The target was acyl carrier protein from Hyphomicrobiales: MSEKIEAELRNVLNELGLVQDVAGEVDEDIVFADLNADSLTLMDLCVALEERYDFIVEPADVMKQATLSNLARFIATRRPERA

The starting antibody Fv (heavy chain H:, light chain L:, each numbered sequentially) was: VH: DVQLQESGPSLVKPSQTLSLTCSVTGDSVTRRSWSWIRKFPGNRLEYMGYVSIRAVTGYNPSLKSRISITRDTSKNQYYLDLNSVTTEDTATYYCANHPGEYWGQGTLVTVSA VL: DIVLTQSPATLSVTPGNSVSLSCRASQSINRNLHWYQQKSHESPRLLIKYASTRASGIPSRFRGRGRGTRFRLSINSVETEDFGMYFCQQSSSFPLTFGGGTKLEIK

This is the structural model for those sequences.
């Protein structure tokens, strides 16, 4: 479940220009503090997540998770009507 | 290459709406976040607001409901509307992307009776 | 709002010497700080984004550093074209804010 969400999140980050498609190894977790992401980019990410997963995610929630895998886990536990 | 140019009136009366256009060439208005920034007399810069890649808008709380930023993809332009202006809104207005690698040349707008 | 305090307000320098400009944030902004130059009658020009990344076409004599609340812009071997105003801007928290500027002038 969260592995699927991780893959979807990588695609969203790529669409926003925060990461690049990587030929080869993609096992490394993404640490949000290492990205050139600020309040404007984080808001775009939150809007994209709301559209995709149908619930509101705040910029603070994203940064609190610190990593892509943690954010994917956070999303997996909070999605409405997915049970 | 990307170029921005502001256009609109240079003189606006108090209580009217200030409307500016930023024309973008060299890139699509949908590919970047676009800002309005103004510089007051005395070299103070104020970030007014933005419209993002995904059409999210954000407005400086100091401007509250007076401000609106929109874009038109068919004309490759984005716009500033600032309602109910006063003489304190006299400034040079800039359009820019974020982070601001590309700026318009700026347009001085004077609010005077 | 996050307040950015730039110092000094004015910095006089002879061309060829090096200078360092300060920007201090009222709370941590991580690396979400950008430096702009603005000469008389020109639009702002992005020098450094995200604390330390030079914008395209910016000479290597411009260097940024810092994280958290304290940031610096260094200009090694100042050239006559470098005189003007320098502003820092934070984008960590909305609304984005600018510092009050440092005027770099010929001594």
């Amino acid at each position: 479940m969260s592995e699927k969400i991780e893959a979807e999140l990588r695609n969203v980050l790529n669409e926003l220009g925060l990461v690049q498609d990587v030929a080869g190894e993609v096992d490394e977790d993404i640490v949000f503090a290492d990205l050139n992401a600020d309040s404007l980019t984080l808001m775009d990410l939150c809007v994209a997540l709301e559209e995709r997963y149908d619930f509101i995610v705040e910029p603070a929630d994203v940064m609190k998770q610190a990593t892509l895998s943690n954010l994917a886990r956070f999303i997996a536990t909070r999605r409405p009507e997915r049970a | 290459d990307v170029q921005l140019q502001e256009s609109g009136p240079s003189l606006v009366k108090p209580s009217q709406t200030l409307s500016l256009t930023c024309s973008v060439t060299g890139d699509s208005v949908t590919r970047r976040s676009w800002s309005w920034i103004r510089k007051f007399p005395g070299n103070r810069l104020e970030y007014m607001g933005y419209v993002s890649i995904r059409a999210v808008t954000g407005y400086n709380p100091s401007l509250k409901s007076r401000i609106s930023i929109t874009r038109d993809t068919s004309k490759n332009q984005y716009y500033l509307d600032l309602n109910s202006v006063t003489t304190e809104d006299t400034a040079t207005y800039y359009c820019a992307n974020h982070p601001g690698e590309y700026w318009g040349q700026g347009t001085l707008v004077t609010v005077s009776a | 709002d996050i307040v950015l305090t730039q110092s000094p307000a004015t910095l006089s320098v002879t061309p060829g010497n090096s200078v360092s400009l300060s920007c201090r944030a009222s709370q941590s902004i991580n690396r979400n700080l950008h430096w702009y130059q603005q000469k008389s009658h020109e639009s702002p020009r992005l020098l450094i984004k995200y604390a330390s990344t030079r914008a395209s076409g910016i000479p290597s004599r411009f260097r940024g550093r810092g994280r958290g609340t304290r940031f610096r812009l260094s200009i090694n071997s100042v050239e006559t074209e470098d005189f003007g105003m320098y502003f820092c801007q934070q984008s960590s928290s909305f609304p984005l804010t600018f510092g009050g500027g440092t005027k770099l002038e010929i001594k």

All structures and binding effects described here were predicted by computation, and none was measured.

The first design introduced L:Thr53Glu in CDR-L2, where the threonine had no stable contact with the target. Computed binding went up. The glutamate formed a hydrogen bond with target Asn36, probably because its longer side chain could reach an amide that threonine could not. This became the working design.

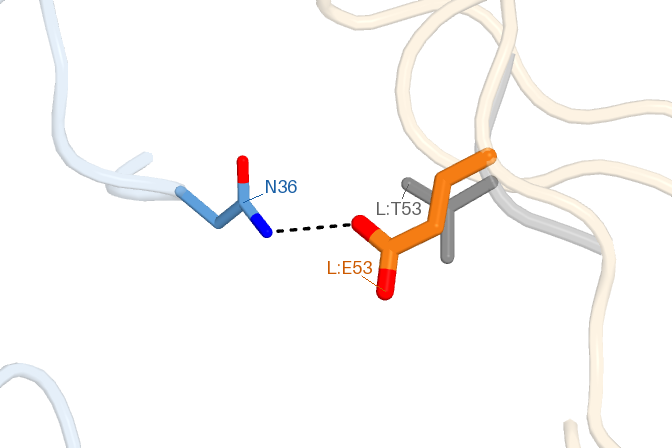
L:Thr53Glu beside target Asn36, with the old side chain in gray, the new one in orange and target residues in blue. These views use one predicted model apiece and draw its polar contacts as dashes; the discussion ignores those that don't recur across predictions.

In CDR-L3, L:Ser92Leu replaced a serine that only grazed target Ser39. The variant underperformed the working design in silico. Leucine made no closer contact, and L:Asn32 lost its packing against target Asp38. The extra bulk may have disturbed the neighboring loop while adding nothing of its own, and serine was retained.

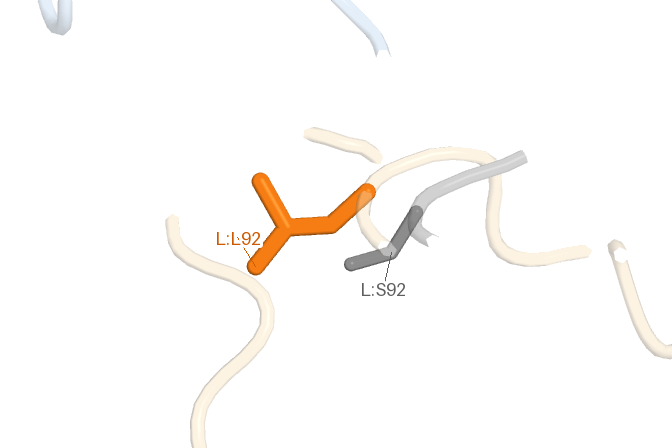
L:Ser92Leu, with no target residue near enough to be drawn.

L:Arg31Lys altered a CDR-L1 residue in marginal contact with target Ala33 and Asp34. Computed binding rose, and the mutation was carried forward. Lysine donated hydrogen bonds to Asn36 and to the backbone of Asp34, suggesting that its amino group could be accommodated among the polar groups of this target loop.

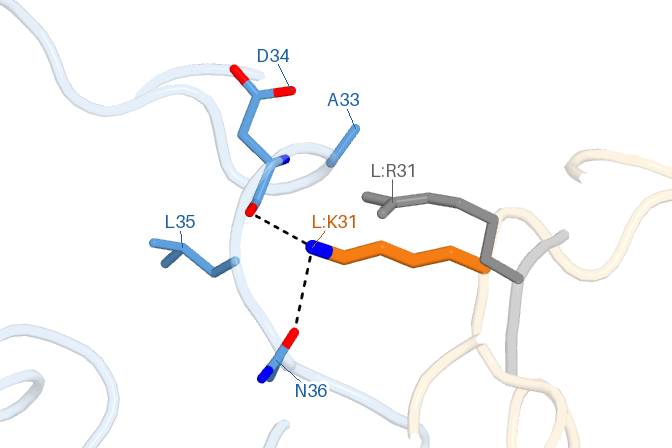
L:Arg31Lys with target Ala33, Asp34, Leu35 and Asn36.

The next design combined H:Ser33Ile in CDR-H1 with H:Ser52Leu in CDR-H2. H:Ser33 had brushed target Leu40 and Asp44, and H:Ser52 had hydrogen-bonded to Asp44. The pair outperformed the working design in silico, and both mutations were kept. Isoleucine packed against target Leu40 and Thr41, and leucine against Leu40, Met43 and Asp44. H:Arg54 exchanged its packing with Asp44 for a backbone hydrogen bond, while target Asp38 gained packing from H:His98 and a hydrogen bond from L:Tyr50. Burial of the nonpolar surface around Leu40 plausibly outweighed the lost serine bond, although this design could not separate the two mutations.

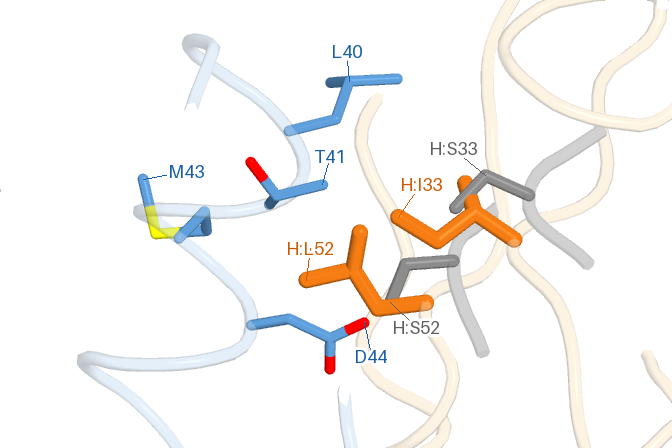
H:Ser52Leu and H:Ser33Ile with target Leu40, Thr41, Met43 and Asp44.

H:Arg54Asn shortened a CDR-H2 side chain that lay against target Val47 and Ala48 and formed a salt bridge with Glu51, while its backbone bonded to Asp44. Computed binding went down. Of these contacts, asparagine kept only the one with Val47, presumably lacking both the reach and the charge to engage Glu51. Arginine stayed.

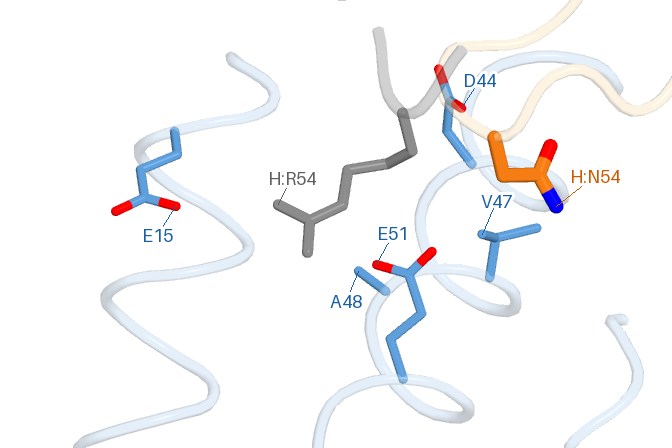
H:Arg54Asn with target Glu15, Asp44, Val47, Ala48 and Glu51.

L:Lys31Arg restored the original residue in place of a lysine that, by then, bonded only to target Asn36. Computed binding was essentially unchanged. Arginine also bonded to Asn36 and reached the backbone of Leu35. Either basic residue could apparently serve as a donor here, so the earlier advantage of lysine may have depended on its surroundings. The working design kept lysine.

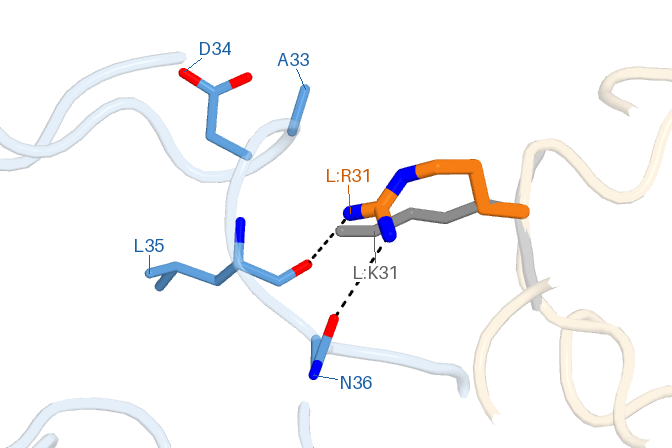
L:Lys31Arg with target Ala33, Asp34, Leu35 and Asn36.

H:Leu52Glu was then paired with L:Tyr50Glu in CDR-L2. The leucine had contacted target Leu40, Met43 and Asp44, and the tyrosine had rested against Asn36 and Asp38, hydrogen-bonding to the latter. This design underperformed by a wide margin in silico and was discarded. No reliable binding mode was predicted, so new contacts could not be assigned. Each mutation would put a carboxylate near a target aspartate, making repulsion a reasonable explanation, but either or both could have been responsible.

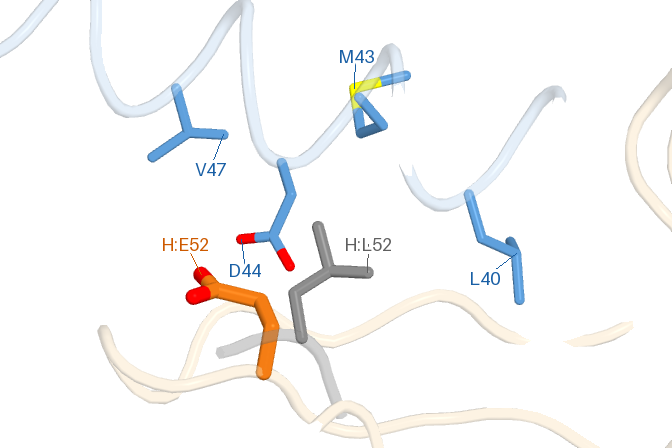
H:Leu52Glu, laid onto the earlier design's pose, with target Leu40, Met43, Asp44 and Val47.

Another design joined H:Ile33Leu to L:Leu96Phe in CDR-L3. Both original residues had packed against target Leu40, and the isoleucine also against Thr41. Computed binding fell sharply. The replacements still touched Leu40, but H:Leu33 met Asp44 instead of Thr41. Target Asp38 lost its packing with H:His98 and its hydrogen bond with L:Tyr50, which gained a contact with Ala37. The space around Leu40 may have been sensitive to shape as well as hydrophobicity, though the loss could not be assigned to one mutation. Neither was kept.

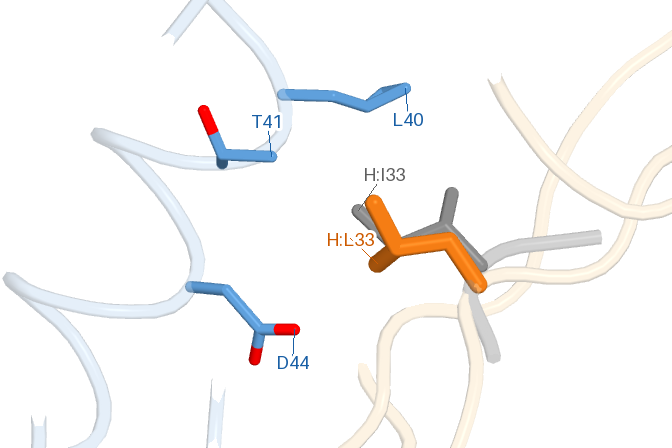
H:Ile33Leu with target Leu40, Thr41 and Asp44.

H:Arg54Lys was tested together with L:Asn32Phe in CDR-L1. The arginine had engaged target Asp44, Val47, Ala48 and Glu51, whereas the asparagine had touched only Asp38. Computed binding went up, and both mutations entered the working design. Lysine preserved all the arginine's contacts, including the salt bridge, and phenylalanine extended across target Asn36, Ala37 and Asp38. L:Lys31 gained a hydrogen bond to the Leu35 backbone, while L:Tyr50 lost its bond to Asp38. Broader coverage of the loop by the ring was a plausible source of the gain, but neither mutation was tested alone.

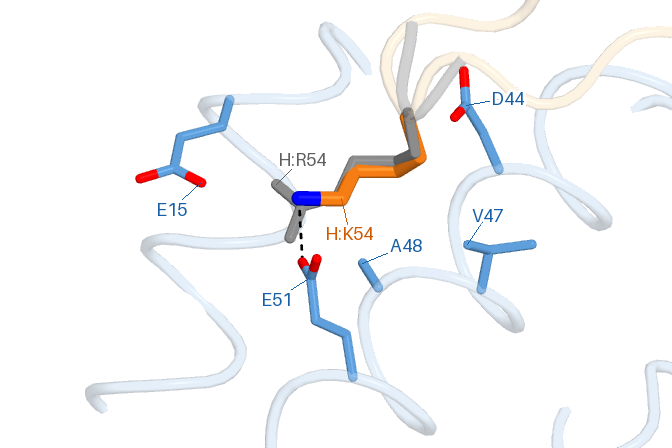
H:Arg54Lys with target Glu15, Asp44, Val47, Ala48 and Glu51.

The mutations H:Tyr50Ile and L:Tyr50Leu exchanged aromatic side chains for aliphatic ones. H:Tyr50, in CDR-H2, had lain against target Leu40, and L:Tyr50 against Asn36 and Asp38. In silico, the variant greatly underperformed the working design. Isoleucine still reached Leu40, but leucine kept only Asn36, and the hydrogen bonds from L:Lys31 to Leu35 and from L:Glu53 to Asn36 disappeared. New contacts of H:Lys54 with Asp44 and L:Phe94 with Leu40 did not compensate. One or both rings may have helped to seat the target loop against the light chain, and both tyrosines were retained.

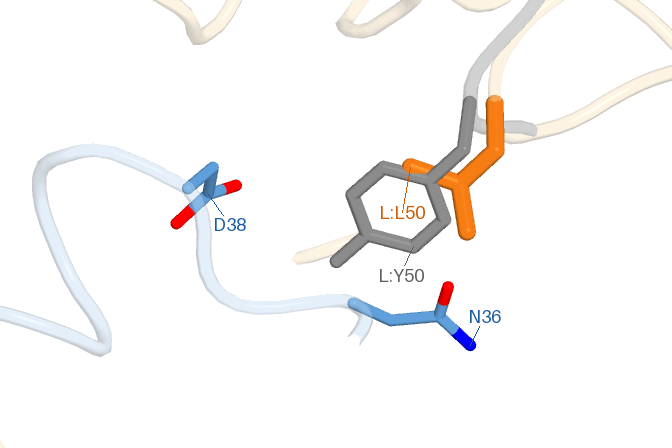
L:Tyr50Leu with target Asn36 and Asp38.

H:Ile33Ser reverted the residue that contacted target Leu40 and Thr41. Computed binding declined. Serine lost both contacts and merely skimmed Asp44. This single reversion showed that isoleucine contributed in its own right, probably by filling the space beside Leu40, and it remained in the working design.

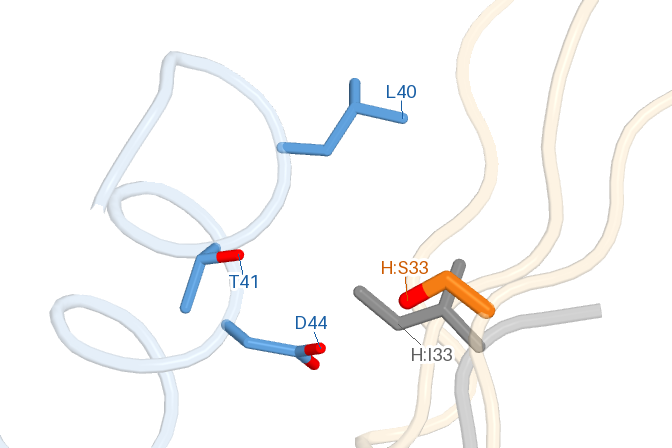
H:Ile33Ser with target Leu40, Thr41 and Asp44.

L:Phe94Leu changed a CDR-L3 residue in faint contact with target Ser39 and Leu40. The variant performed on a par with the working design in silico. Leucine settled against Ser39 and Met43, and the contacts did not explain why this brought no benefit. Phenylalanine was kept.

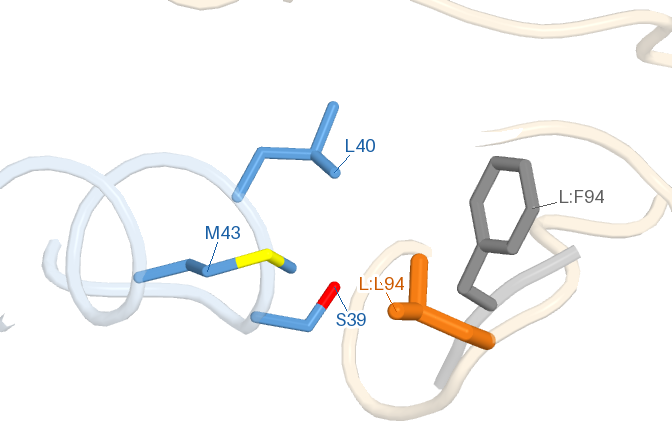
L:Phe94Leu with target Ser39, Leu40 and Met43.

H:Ile33Phe placed an aromatic ring where isoleucine had met target Leu40 and Thr41. Computed binding went down steeply. Phenylalanine touched both residues as well as Asp44, and L:Phe94 gained contact with Leu40. However, H:Leu52 lost Leu40, and H:Ile53 lost both its packing with target Leu16 and its backbone hydrogen bond to Asp44. The ring was probably too large and displaced CDR-H2, so isoleucine stayed.

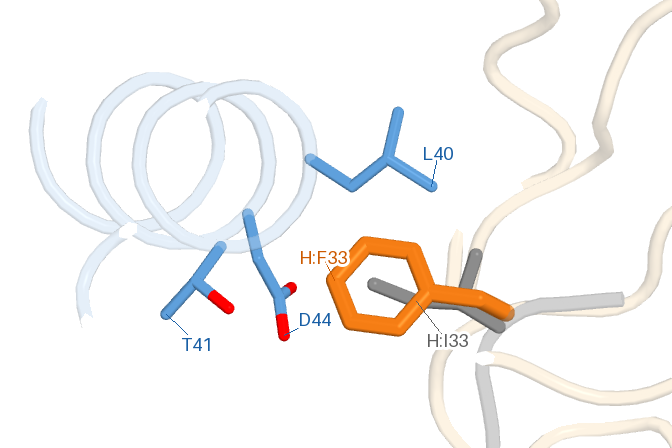
H:Ile33Phe with target Leu40, Thr41 and Asp44, the old binder being laid onto the new pose.

H:Leu52Glu was next combined with H:Lys54Arg. The leucine had covered target Leu40, Met43 and Asp44, and the lysine had spanned Asp44, Val47, Ala48 and Glu51. The design severely underperformed in silico and was not adopted. Its position on the target could not be predicted with confidence. Because arginine had been tolerated at H:54 earlier, the likelier cause was the glutamate, which would bring a negative charge to a nonpolar patch beside Asp44. That mutation was never tested alone, however.

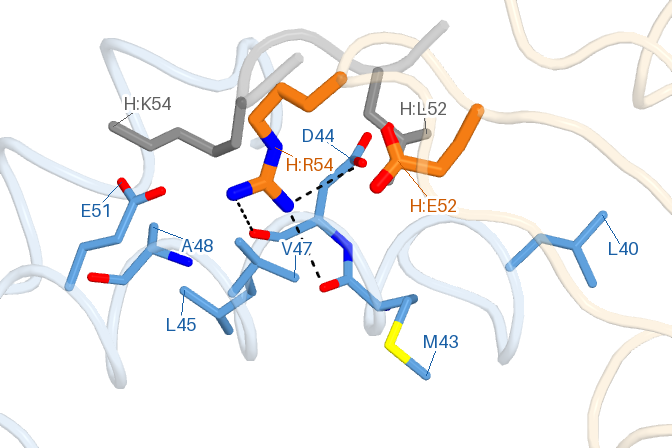
H:Lys54Arg and H:Leu52Glu with target Leu40, Met43, Asp44, Leu45, Val47, Ala48 and Glu51.

L:Ser93Phe enlarged a CDR-L3 residue that scarcely reached target Ser39. Computed binding held about steady. Phenylalanine made the same marginal contact, suggesting that the added bulk lay outside the interface, and serine was retained.

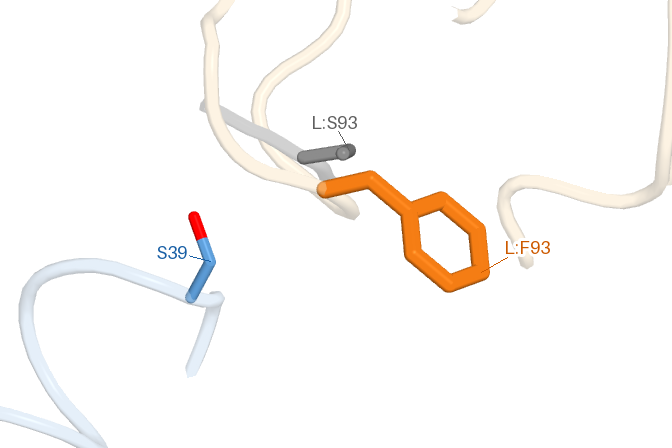
L:Ser93Phe with target Ser39.

The best design overall carried H:Ser33Ile, H:Ser52Leu, H:Arg54Lys, L:Arg31Lys, L:Asn32Phe and L:Thr53Glu. It far outperformed the starting antibody in silico, and its interface was predicted with confidence. Its sequence was: VH: DVQLQESGPSLVKPSQTLSLTCSVTGDSVTRRIWSWIRKFPGNRLEYMGYVLIKAVTGYNPSLKSRISITRDTSKNQYYLDLNSVTTEDTATYYCANHPGEYWGQGTLVTVSA VL: DIVLTQSPATLSVTPGNSVSLSCRASQSINKFLHWYQQKSHESPRLLIKYASERASGIPSRFRGRGRGTRFRLSINSVETEDFGMYFCQQSSSFPLTFGGGTKLEIK

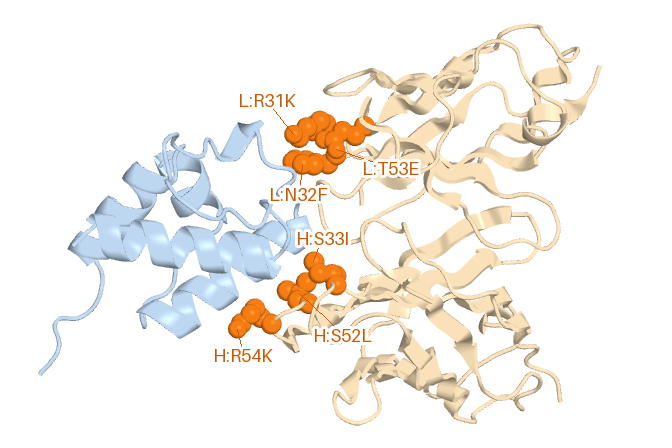
The final complex, with the target in pale blue, the binder in pale orange and side chains differing from the start as orange spheres.

The predictions favored a closely fitted, largely nonpolar enclosure for target Leu40, formed by H:Ile33, H:Tyr50, H:Leu52, H:His98 and L:Leu96. At H:33, isoleucine was preferred to both the smaller serine and the larger phenylalanine. Farther along the target helix, H:Ile53 and H:Val56 supplied packing, and CDR-H2 backbone groups bonded to Asp44. A long, basic side chain was favored at H:54, where it could cross Val47 and Ala48 to reach Glu51.

For the target stretch from Leu35 to Ser39, the favored arrangement combined aromatic cover from L:Phe32 and L:Tyr50 with hydrogen-bonding partners. These were lysine or arginine at L:31 and glutamate at L:53 for Asn36, H:His98 for Asp38, and L:Ser91 for Asp38 and Ser39. The predictions disfavored designs that placed glutamate at H:52, replaced both Tyr50 rings, crowded Leu40 or put a short, neutral residue at H:54. The hydrophobic substitutions tried at L:92 to L:94 offered no computed gain.